# Nanobody edits against a Pseudomonadota stress responsive protein

The target is a stress responsive protein from Pseudomonadota.

Target sequence: MIKHIVLWRLKNKADVARVKQELESMRGKIPGLLSLEVGVNFAESSPVDLGLYTEFSDRAALNAYSDHPVHVPVKQAVGGLIQDRWVLDYEV

Starting nanobody, numbered sequentially along the chain: DVQLQESGGGLVQAGGSLRLSCAASGSISDFYLVGWWRQAPGKEREFVARILDNGSIGLADSVKGRFTISIDSAENTLALQMNRLKPEDTAVYYCFAYDGAVYWGQGTQVTVSS

Structure prediction before any mutation:
């Protein structure tokens, strides 16, 4: 099982709800994407505004996710809103 | 076996308009999303517009304010209204549908002359 975790700092924190909505629109629509959770940061000391936690069946599913027709429009909708992005991928 | 057939492409002068239609063999309401992609010569196929099953509409930044996507439930067709066309919009336009499997139309050519 592959875990794919992405953390973002947004250019404008007012966009958090919009980014969350776009990310959640993918839930249940991409083969091999087993779980999707979007969390909004509440800690004042954190540089992060929100995060995505995803689980994939295998590395092939993670690779197919990157350019999947459900995912590409989401990347375009949110990409201009992002200031910083950090990624952690690991296998369990 | 979903079949998608595009129509409405052609040659148009810059600043003009075209309306593309996509007829589906199954009910359009059965898909998680439907939309339009395009491919210019020598380039990769790129996203243009889509409608989700909850009615949410997404457009590529390059076409926002100029293109409108809609569903005609009575005709069971997906439409793309393209206004203020630019030479950069010249491409083959593909109807797209997704229900857990990916379906593409055969494409319709749009050519925008300067």
């Amino acid at each position: 099982m592959i875990k794919h975790i992405v953390l973002w700092r947004l250019k404008n924190k007012a966009d958090v709800a919009r980014v969350k909505q776009e990310l959640e629109s993918m839930r249940g629509k991409i083969p091999g994407l087993l779980s999707l959770e979007v969390g909004v940061n509440f800690a004042e000391s954190s540089p992060v505004d929100l995060g995505l936690y995803t689980e994939f069946s295998d590395r092939a599913a993670l690779n197919a996710y990157s350019d999947h027709p459900v995912h590409v429009p989401v990347k375009q909708a949110v990409g201009g809103l992002i200031q910083d992005r950090w990624v952690l991928d690991y296998e369990v | 076996d979903v079949q998608l057939q595009e129509s409405g492409g052609g040659l148009v002068q810059a600043g003009g308009s075209l309306r593309l239609s996509c007829a589906a063999s199954g009910s359009i309401s059965d898909f998680y999303l439907v939309g339009w992609w395009r491919q210019a010569p020598g380039k990769e196929r790129e996203f243009v517009a889509r409608i989700l099953d909850n009615g949410s509409i997404g457009l590529a930044d390059s076409v926002k304010g100029r293109f409108t996507i809609s569903i005609d439930s009575a005709e069971n067709t997906l439409a793309l209204q393209m206004n203020r066309l630019k030479p950069e919009d010249t491409a083959v336009y593909y109807c797209f549908a997704y229900d857990g499997a990916v379906y593409w139309g055969q494409g319709t050519q749009v050519t925008v002359s300067s």

All structures and binding effects described here are computed predictions that experiments would have to confirm.

Step 1. With Y98H and G100L, both in the binder's CDR3, predicted affinity for the target is reduced. Neither this variant nor its parent, the starting design, settles into a reliable position on the target, so no contacts can explain the difference. The starting design remains the parent.

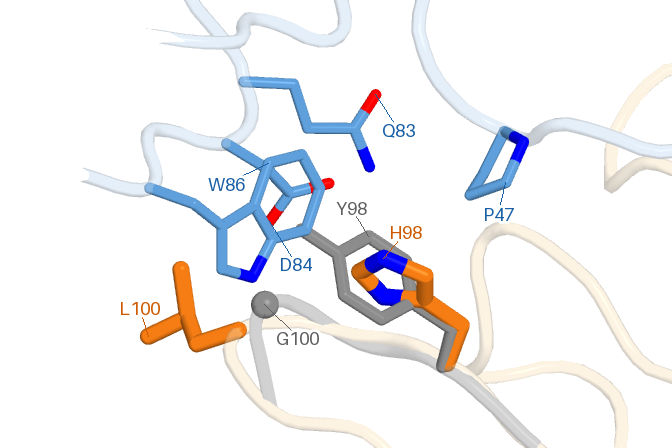
Y98H and G100L near target Pro47, Gln83, Asp84 and Trp86, with the old binder laid onto the new pose, old side chains in gray, new ones in orange and target residues in blue. These views use one predicted model apiece and draw its polar contacts as dashes; the text goes by what most predictions agree on, which may be fewer bonds.

Step 2. Following L52F in CDR2 and Y98T in CDR3, modelled binding is reduced. The pair puts an aromatic ring at one position and removes a ring from the other. The placement of the binder is still uncertain, which leaves the decline unexplained, and both edits are dropped.

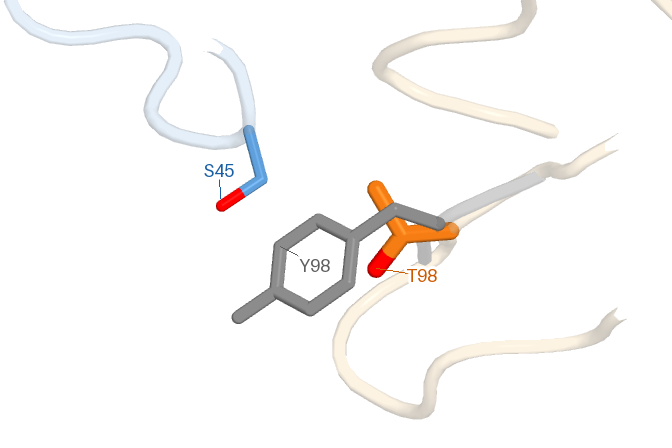
Y98T near target Ser45, with the old binder laid onto the new pose.

Step 3. L33Y in CDR1 and L52T in CDR2 are predicted to make the nanobody bind worse. Each replaces a leucine with a side chain bearing a hydroxyl, but no dependable complex emerges to show whether that polarity matters. The parent is unchanged.

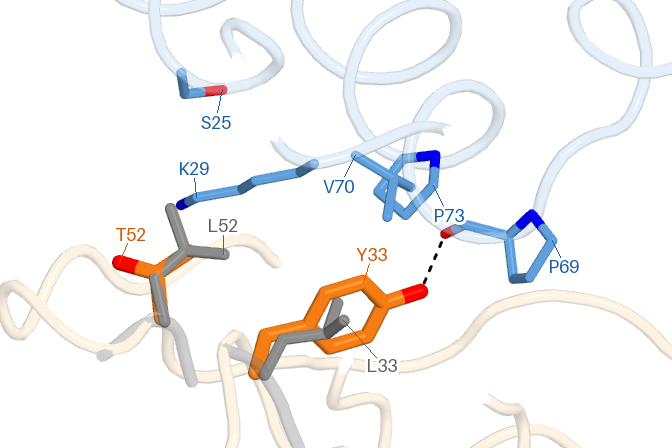
L33Y and L52T, shown with target Ser25, Lys29, Pro69, Val70 and Pro73.

Step 4. The binder bearing Y98L and G100P is expected to stick to the target less well than the parent. The edits remove a ring from CDR3 and replace a flexible glycine with a rigid proline. The docking remains too uncertain to tie the loss to either, and neither is kept.

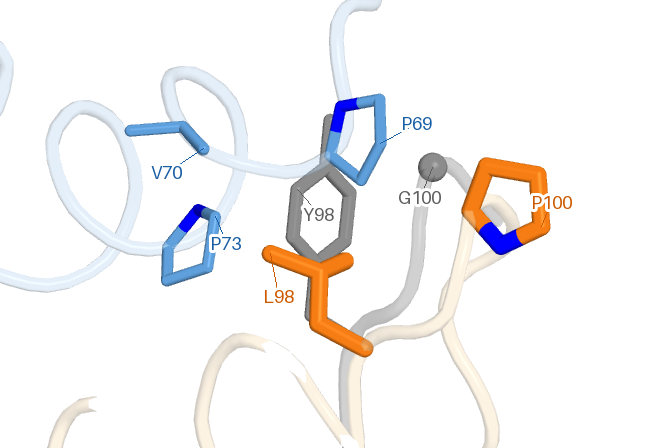
Y98L and G100P near target Pro69, Val70 and Pro73, with the old binder laid onto the new pose.

Step 5. In the variant with I28F in CDR1 and G58I in CDR2, the binder's predicted hold on the target is much stronger. The nanobody now takes up a defined position. Its Ile58 rests against Pro73 and Ala77 on a target helix, offering a branched hydrocarbon to a nonpolar surface where glycine has no side chain to offer.

The binder's Phe28 makes no lasting contact with the target. Ile58 is therefore the more obvious contributor, but Phe28 could act by shaping CDR1, and the edits are not tested separately. Both pass into the new parent.

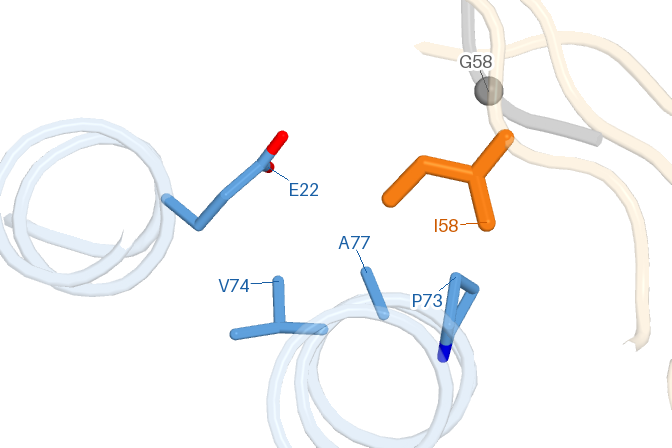
G58I beside target Glu22, Pro73, Val74 and Ala77.

Step 6. In silico, the affinity of the variant with Y32R in CDR1 and F96Y in CDR3 declines sharply relative to the parent. In the parent, the binder's Tyr32 hydrogen bonds to the backbone of target Ser25 and lies against target Lys29, while the binder's Phe96 touches target Pro69. The variant has no reliable binding position.

An arginine beside Lys29 would bring like charges together, and a tyrosine at 96 would put a hydroxyl near a nonpolar proline. Either could plausibly do harm, and both edits are discarded.

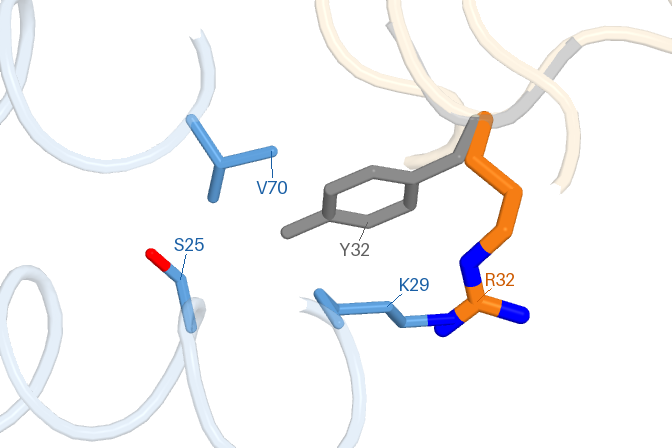
Y32R with target Ser25, Lys29 and Val70, the variant laid onto the parent's pose.

Step 7. Predicted affinity after Y32W and F96Y is greatly reduced. Here the complex stays well defined: the binder's Trp32 still meets target Lys29, and its Tyr96 still meets target Pro69. The hydrogen bond from position 32 to the Ser25 backbone is gone.

That lost bond, the bulk of tryptophan and the added hydroxyl at 96 are all possible causes. F96Y is shared with step 6, which makes it suspect without establishing its effect. The parent stands.

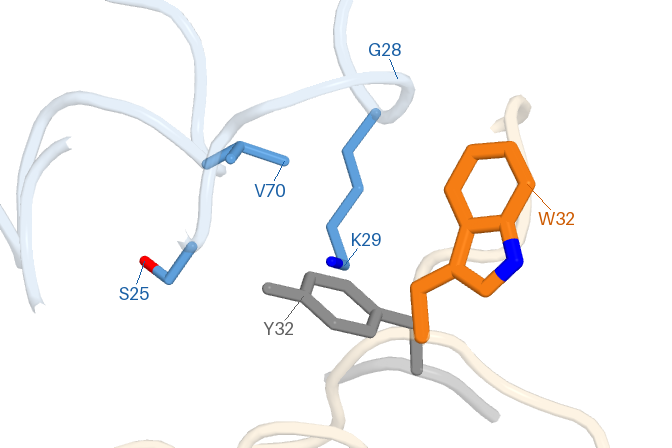
Y32W among target Ser25, Gly28, Lys29 and Val70.

Step 8. Following F96W and Y98S in CDR3, computed binding is greatly reduced. The parent's Tyr98 hydrogen bonds to the backbone of target Lys29 and lies against target His68 and Val70, so it spans two target loops. Serine keeps a hydroxyl but is probably too short to do this, and tryptophan may crowd the spot by target Pro69 that Phe96 occupies. The variant can no longer be placed with confidence, and neither edit is kept.

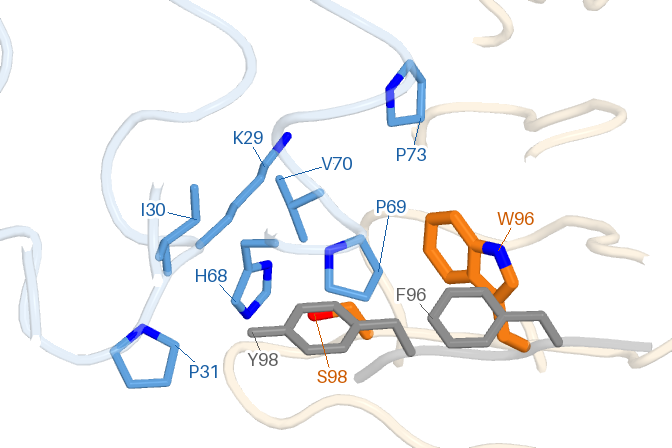
Y98S and F96W with target Lys29, Pro31, His68, Pro69, Val70 and Pro73.

Step 9. I58L is predicted to make the nanobody bind much worse. The binder's Leu58 touches target Pro73 and Ala77 just as Ile58 does, so the contacts do not explain the loss. The side chains are isomers, with isoleucine branching closer to the backbone, which suggests that this site depends on exact shape as well as hydrophobicity. Ile58 is retained.

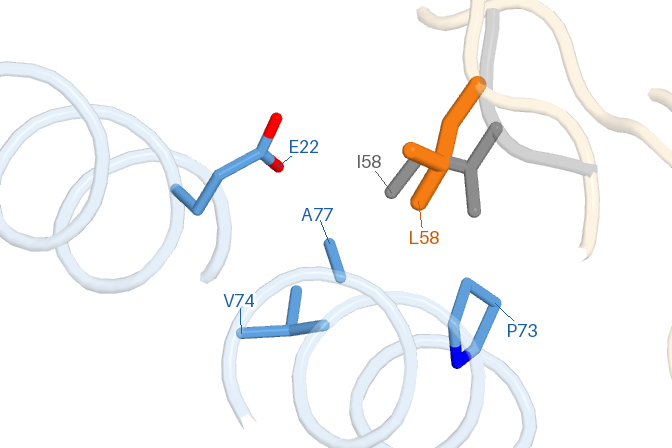
I58L beside target Glu22, Pro73, Val74 and Ala77.

Step 10. The binder bearing F96L and G100Y in CDR3 is expected to stick to the target better than the parent. Its Leu96 keeps the contact with target Pro69 using a smaller side chain. Gly100 has no steady partner, whereas Tyr100 hydrogen bonds to the backbone of target Gly28 and lies against Lys29 and Pro31. Tyrosine suits such a loop, since its ring can cover proline and the hydrocarbon part of lysine while its hydroxyl can reach exposed backbone.

The rest of the interface also adjusts. In the binder's framework, Trp37 trades target Val72 for Pro73 and Phe47 reaches target Gln76, while the binder's Val102 picks up target Pro69. Tyr100 is an attractive explanation for the gain, but the credit belongs to the pair, and both edits are carried forward.

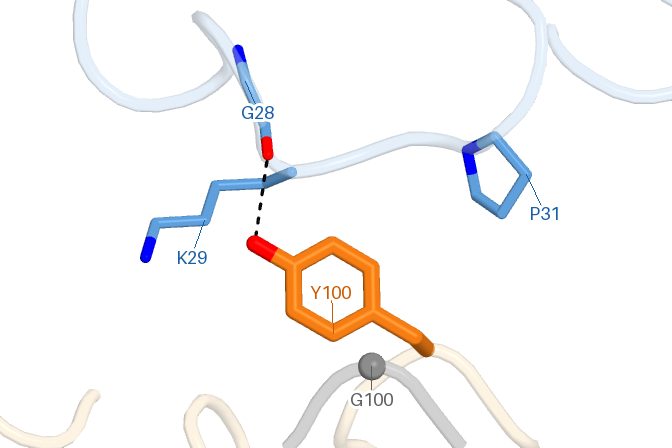
G100Y against target Gly28, Lys29 and Pro31.

Step 11. In the variant with L33V in CDR1 and L96F in CDR3, the modelled hold on the target is much weaker. The binder's Leu33 sits against target Val70, which the shorter valine only grazes. The restored Phe96 still contacts target Pro69.

Nearby, the binder's Tyr32 loses its hydrogen bond to Ser25 and its contact with Val70, and Trp37 slips from target Pro73 back to Val72. The pattern suggests a shift in how the binder sits, which could come from either edit. The parent keeps Leu33 and Leu96.

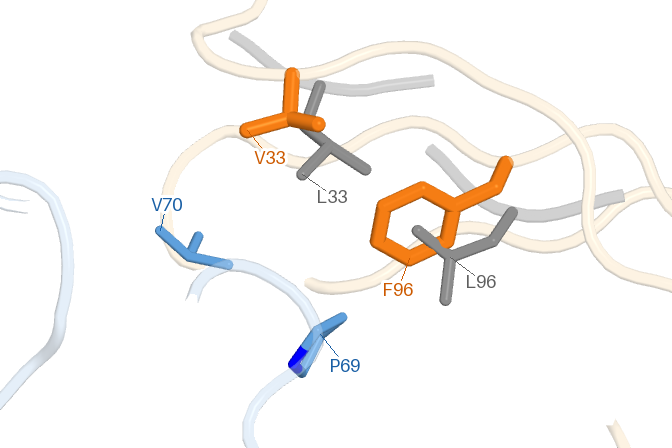
L33V and L96F beside target Pro69 and Val70.

Step 12. In silico, the affinity of the Y32L variant improves over the parent. The binder's Leu32 stays against target Lys29 but gives up the tyrosine's hydrogen bond to Ser25 and its contact with Val70. The binder's Val102 also leaves target Pro69.

In exchange, CDR2 engages target Lys29: Leu52 lies against it and Asp53 forms a salt bridge with it. The smaller side chain at 32 may make room for this arrangement, which suits both the hydrocarbon stem and the charged tip of a lysine. The Ser25 hydrogen bond appears dispensable, so its loss alone is an unlikely explanation for step 7. Y32L joins the parent.

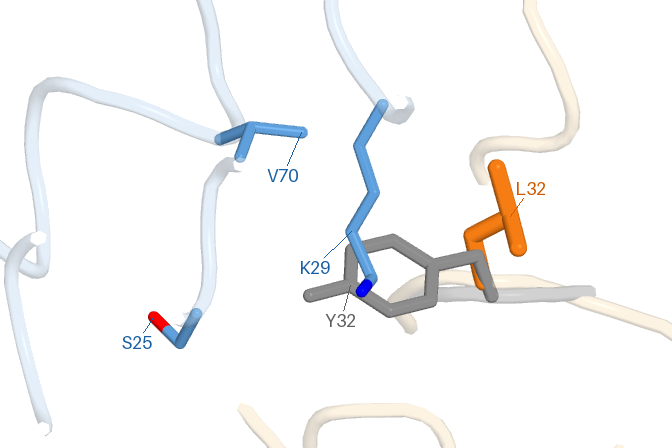
Y32L with target Ser25, Lys29 and Val70.

Step 13. Predicted affinity after Y98H is greatly reduced. The binder's His98 preserves the hydrogen bond to the backbone of target Lys29, still touches His68 and newly reaches Pro31, and Val102 returns to target Pro69. However, the tyrosine's hydrogen bond to His68 and its contact with Val70 are lost. A smaller, more polar ring seems unable to link the two target loops as fully, and Tyr98 stays.

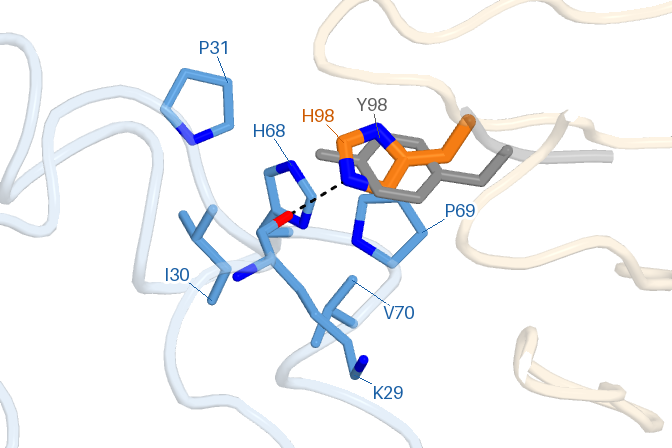
Y98H among target Lys29, Ile30, Pro31, His68, Pro69 and Val70.

Step 14. Following I58H in CDR2 and L96V in CDR3, computed binding is greatly reduced. The binder's His58 remains against target Pro73 and Ala77, but presents a polar ring to these nonpolar residues. Val96, shorter than leucine, no longer holds a steady contact with the target.

The binder's Val102 gains target Pro69, and its Tyr98 gains side-chain contact with target Lys29 as Leu52 loses it. Poorer chemistry at 58 and insufficient reach at 96 could each account for the decline. Both edits are dropped.

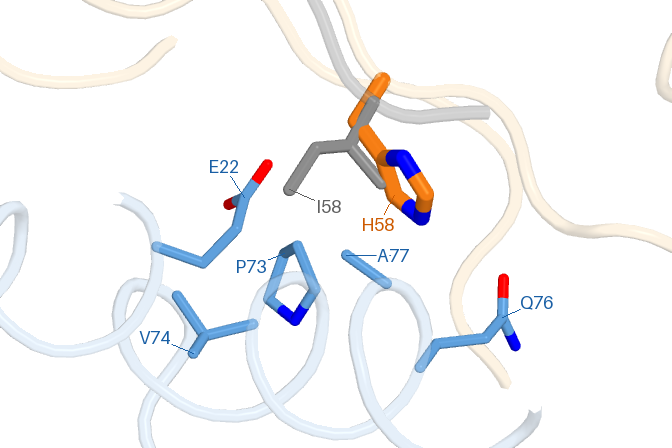
I58H beside target Glu22, Pro73, Val74, Gln76 and Ala77.

Step 15. Y98W is predicted to make the nanobody bind much worse. With tryptophan in place of the tyrosine that engages target Lys29, His68 and Val70, the binder has no dependable position at all. The larger ring lacks a hydroxyl and may not fit between the loops. Together with step 13, this suggests that an aromatic ring is not enough and that the site needs tyrosine's particular size and hydrogen bonding. The parent is unchanged.

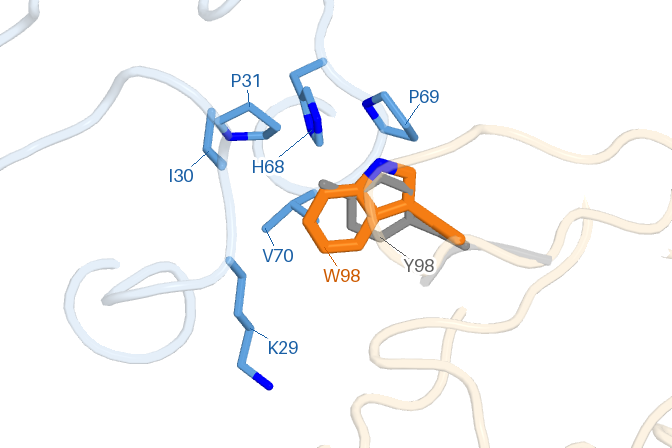
Y98W with target Lys29, Ile30, Pro31, His68, Pro69 and Val70.

Step 16. The binder bearing L33Y is expected to stick to the target less well than the parent. Where the binder's Leu33 touches only target Val70, Tyr33 also reaches Pro69 and Pro73 and hydrogen bonds to the Pro69 backbone.

These gains coincide with losses for its neighbours in the binder: Leu96 comes off Pro69, and Trp37 moves from Pro73 to Val72. The tyrosine appears to take over surface that other side chains already cover well, so its wider reach brings no net benefit. Leu33 is kept.

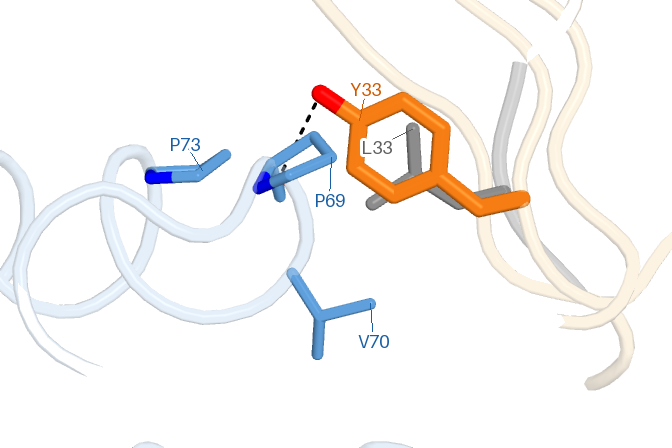
L33Y against target Pro69, Val70 and Pro73.

Step 17. In the L32W variant, the predicted hold on the target is weaker. The binder's Trp32 keeps target Lys29 and adds Val70, and Val102 regains target Pro69. However, Leu52 and Asp53 both lose Lys29, breaking the salt bridge, and Tyr98 loses its hydrogen bond to target His68.

This largely reverses the changes of step 12 and supports the inference that a bulky ring at 32 keeps CDR2 from engaging the lysine. Leu32 remains in the parent.

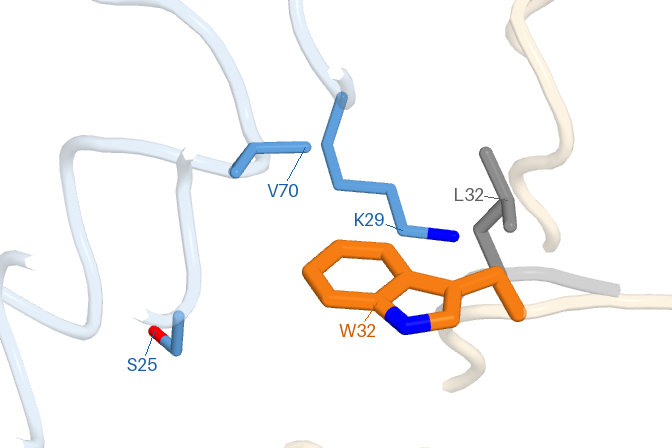
L32W with target Ser25, Lys29 and Val70.

Step 18. In silico, the affinity of the variant with D53E and I58F, both in CDR2, declines relative to the parent. The binder's Glu53 preserves the salt bridge with target Lys29. Phe58 keeps target Pro73 and Ala77 and extends to Gln76, while Val102 touches target Pro69.

No contact is lost, so the contacts leave the result unexplained. The extra flexibility of glutamate or the fit of a flat ring on the helix may be responsible. Neither edit is adopted.

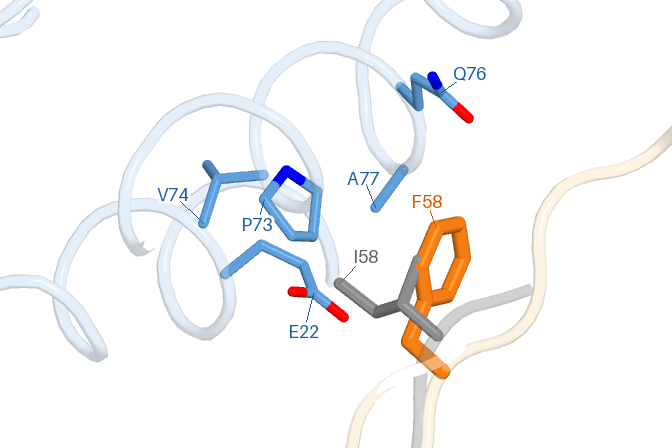
I58F beside target Glu22, Pro73, Val74, Gln76 and Ala77.

Step 19. Predicted affinity after L33P is greatly reduced. The parent's contact between its Leu33 and target Val70 gives way to a complex with no reliable arrangement. Proline has less reach than leucine, lacks a backbone amide hydrogen and restricts the chain, so it may distort the end of CDR1 as well as leave Val70 uncovered. The edit is discarded.

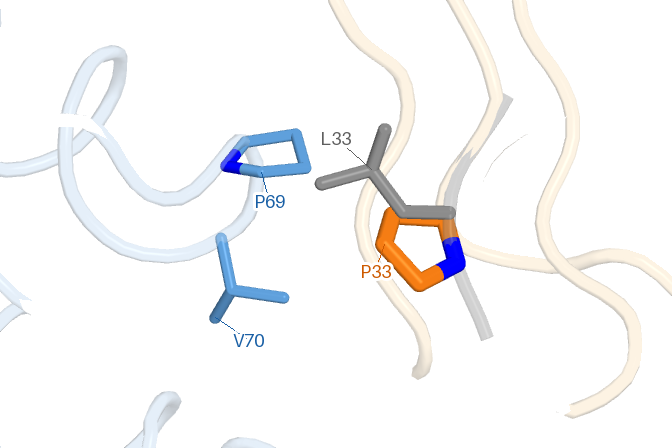
L33P near target Pro69 and Val70, the variant laid onto the parent's pose.

The best design overall is the one made in step 12, carrying I28F, Y32L, G58I, F96L and G100Y. It is predicted to bind far better than the starting nanobody, and its interface is modelled with confidence.

Final sequence: DVQLQESGGGLVQAGGSLRLSCAASGSFSDFLLVGWWRQAPGKEREFVARILDNGSIILADSVKGRFTISIDSAENTLALQMNRLKPEDTAVYYCLAYDYAVYWGQGTQVTVSS

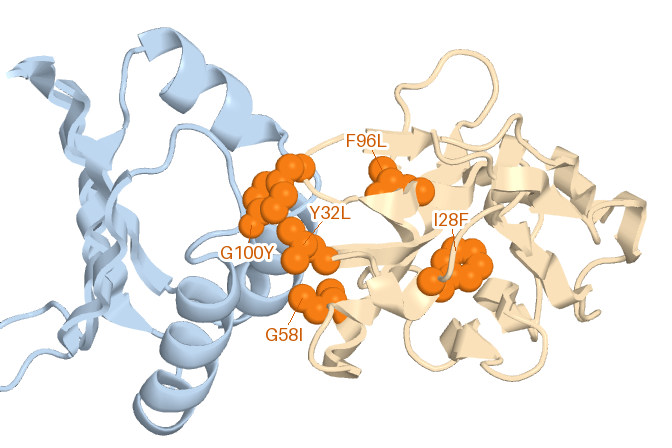
The whole final complex, with the target in pale blue, the binder in pale orange and the side chains that differ from the start as orange spheres.

The predictions favor a binder that covers the target's Gly28 to Pro31 loop, its His68 to Val70 loop and the helix face bearing Pro73, Gln76 and Ala77. Around target Lys29, they favor leucines at binder positions 32 and 52 and an acidic partner, Asp53. Tyrosine at 98 links the Lys29 backbone to His68 and Val70, and tyrosine at 100 engages the Gly28 backbone and covers Pro31.

On the nonpolar surface, the predictions favor aliphatic side chains of matching size and shape: Leu33 on target Val70, Leu96 on Pro69, and Ile58 on Pro73 and Ala77. The binder's Trp37, Phe47 and Arg50 complete the cover around Pro73, although none is varied here. Support for Leu96 and Tyr100 comes only from paired edits, and the binder's Lys64 lies near target Arg18, a possible repulsion that remains untested.

The predictions argue against bulky rings at 32, tyrosine or proline at 33, histidine or tryptophan at 98, and even leucine at 58. Paired edits also cast doubt on arginine at 32 and on shorter side chains at 33 and 96. Above all, they disfavor enlarging a side chain when its new contacts come at the expense of its neighbours' contacts.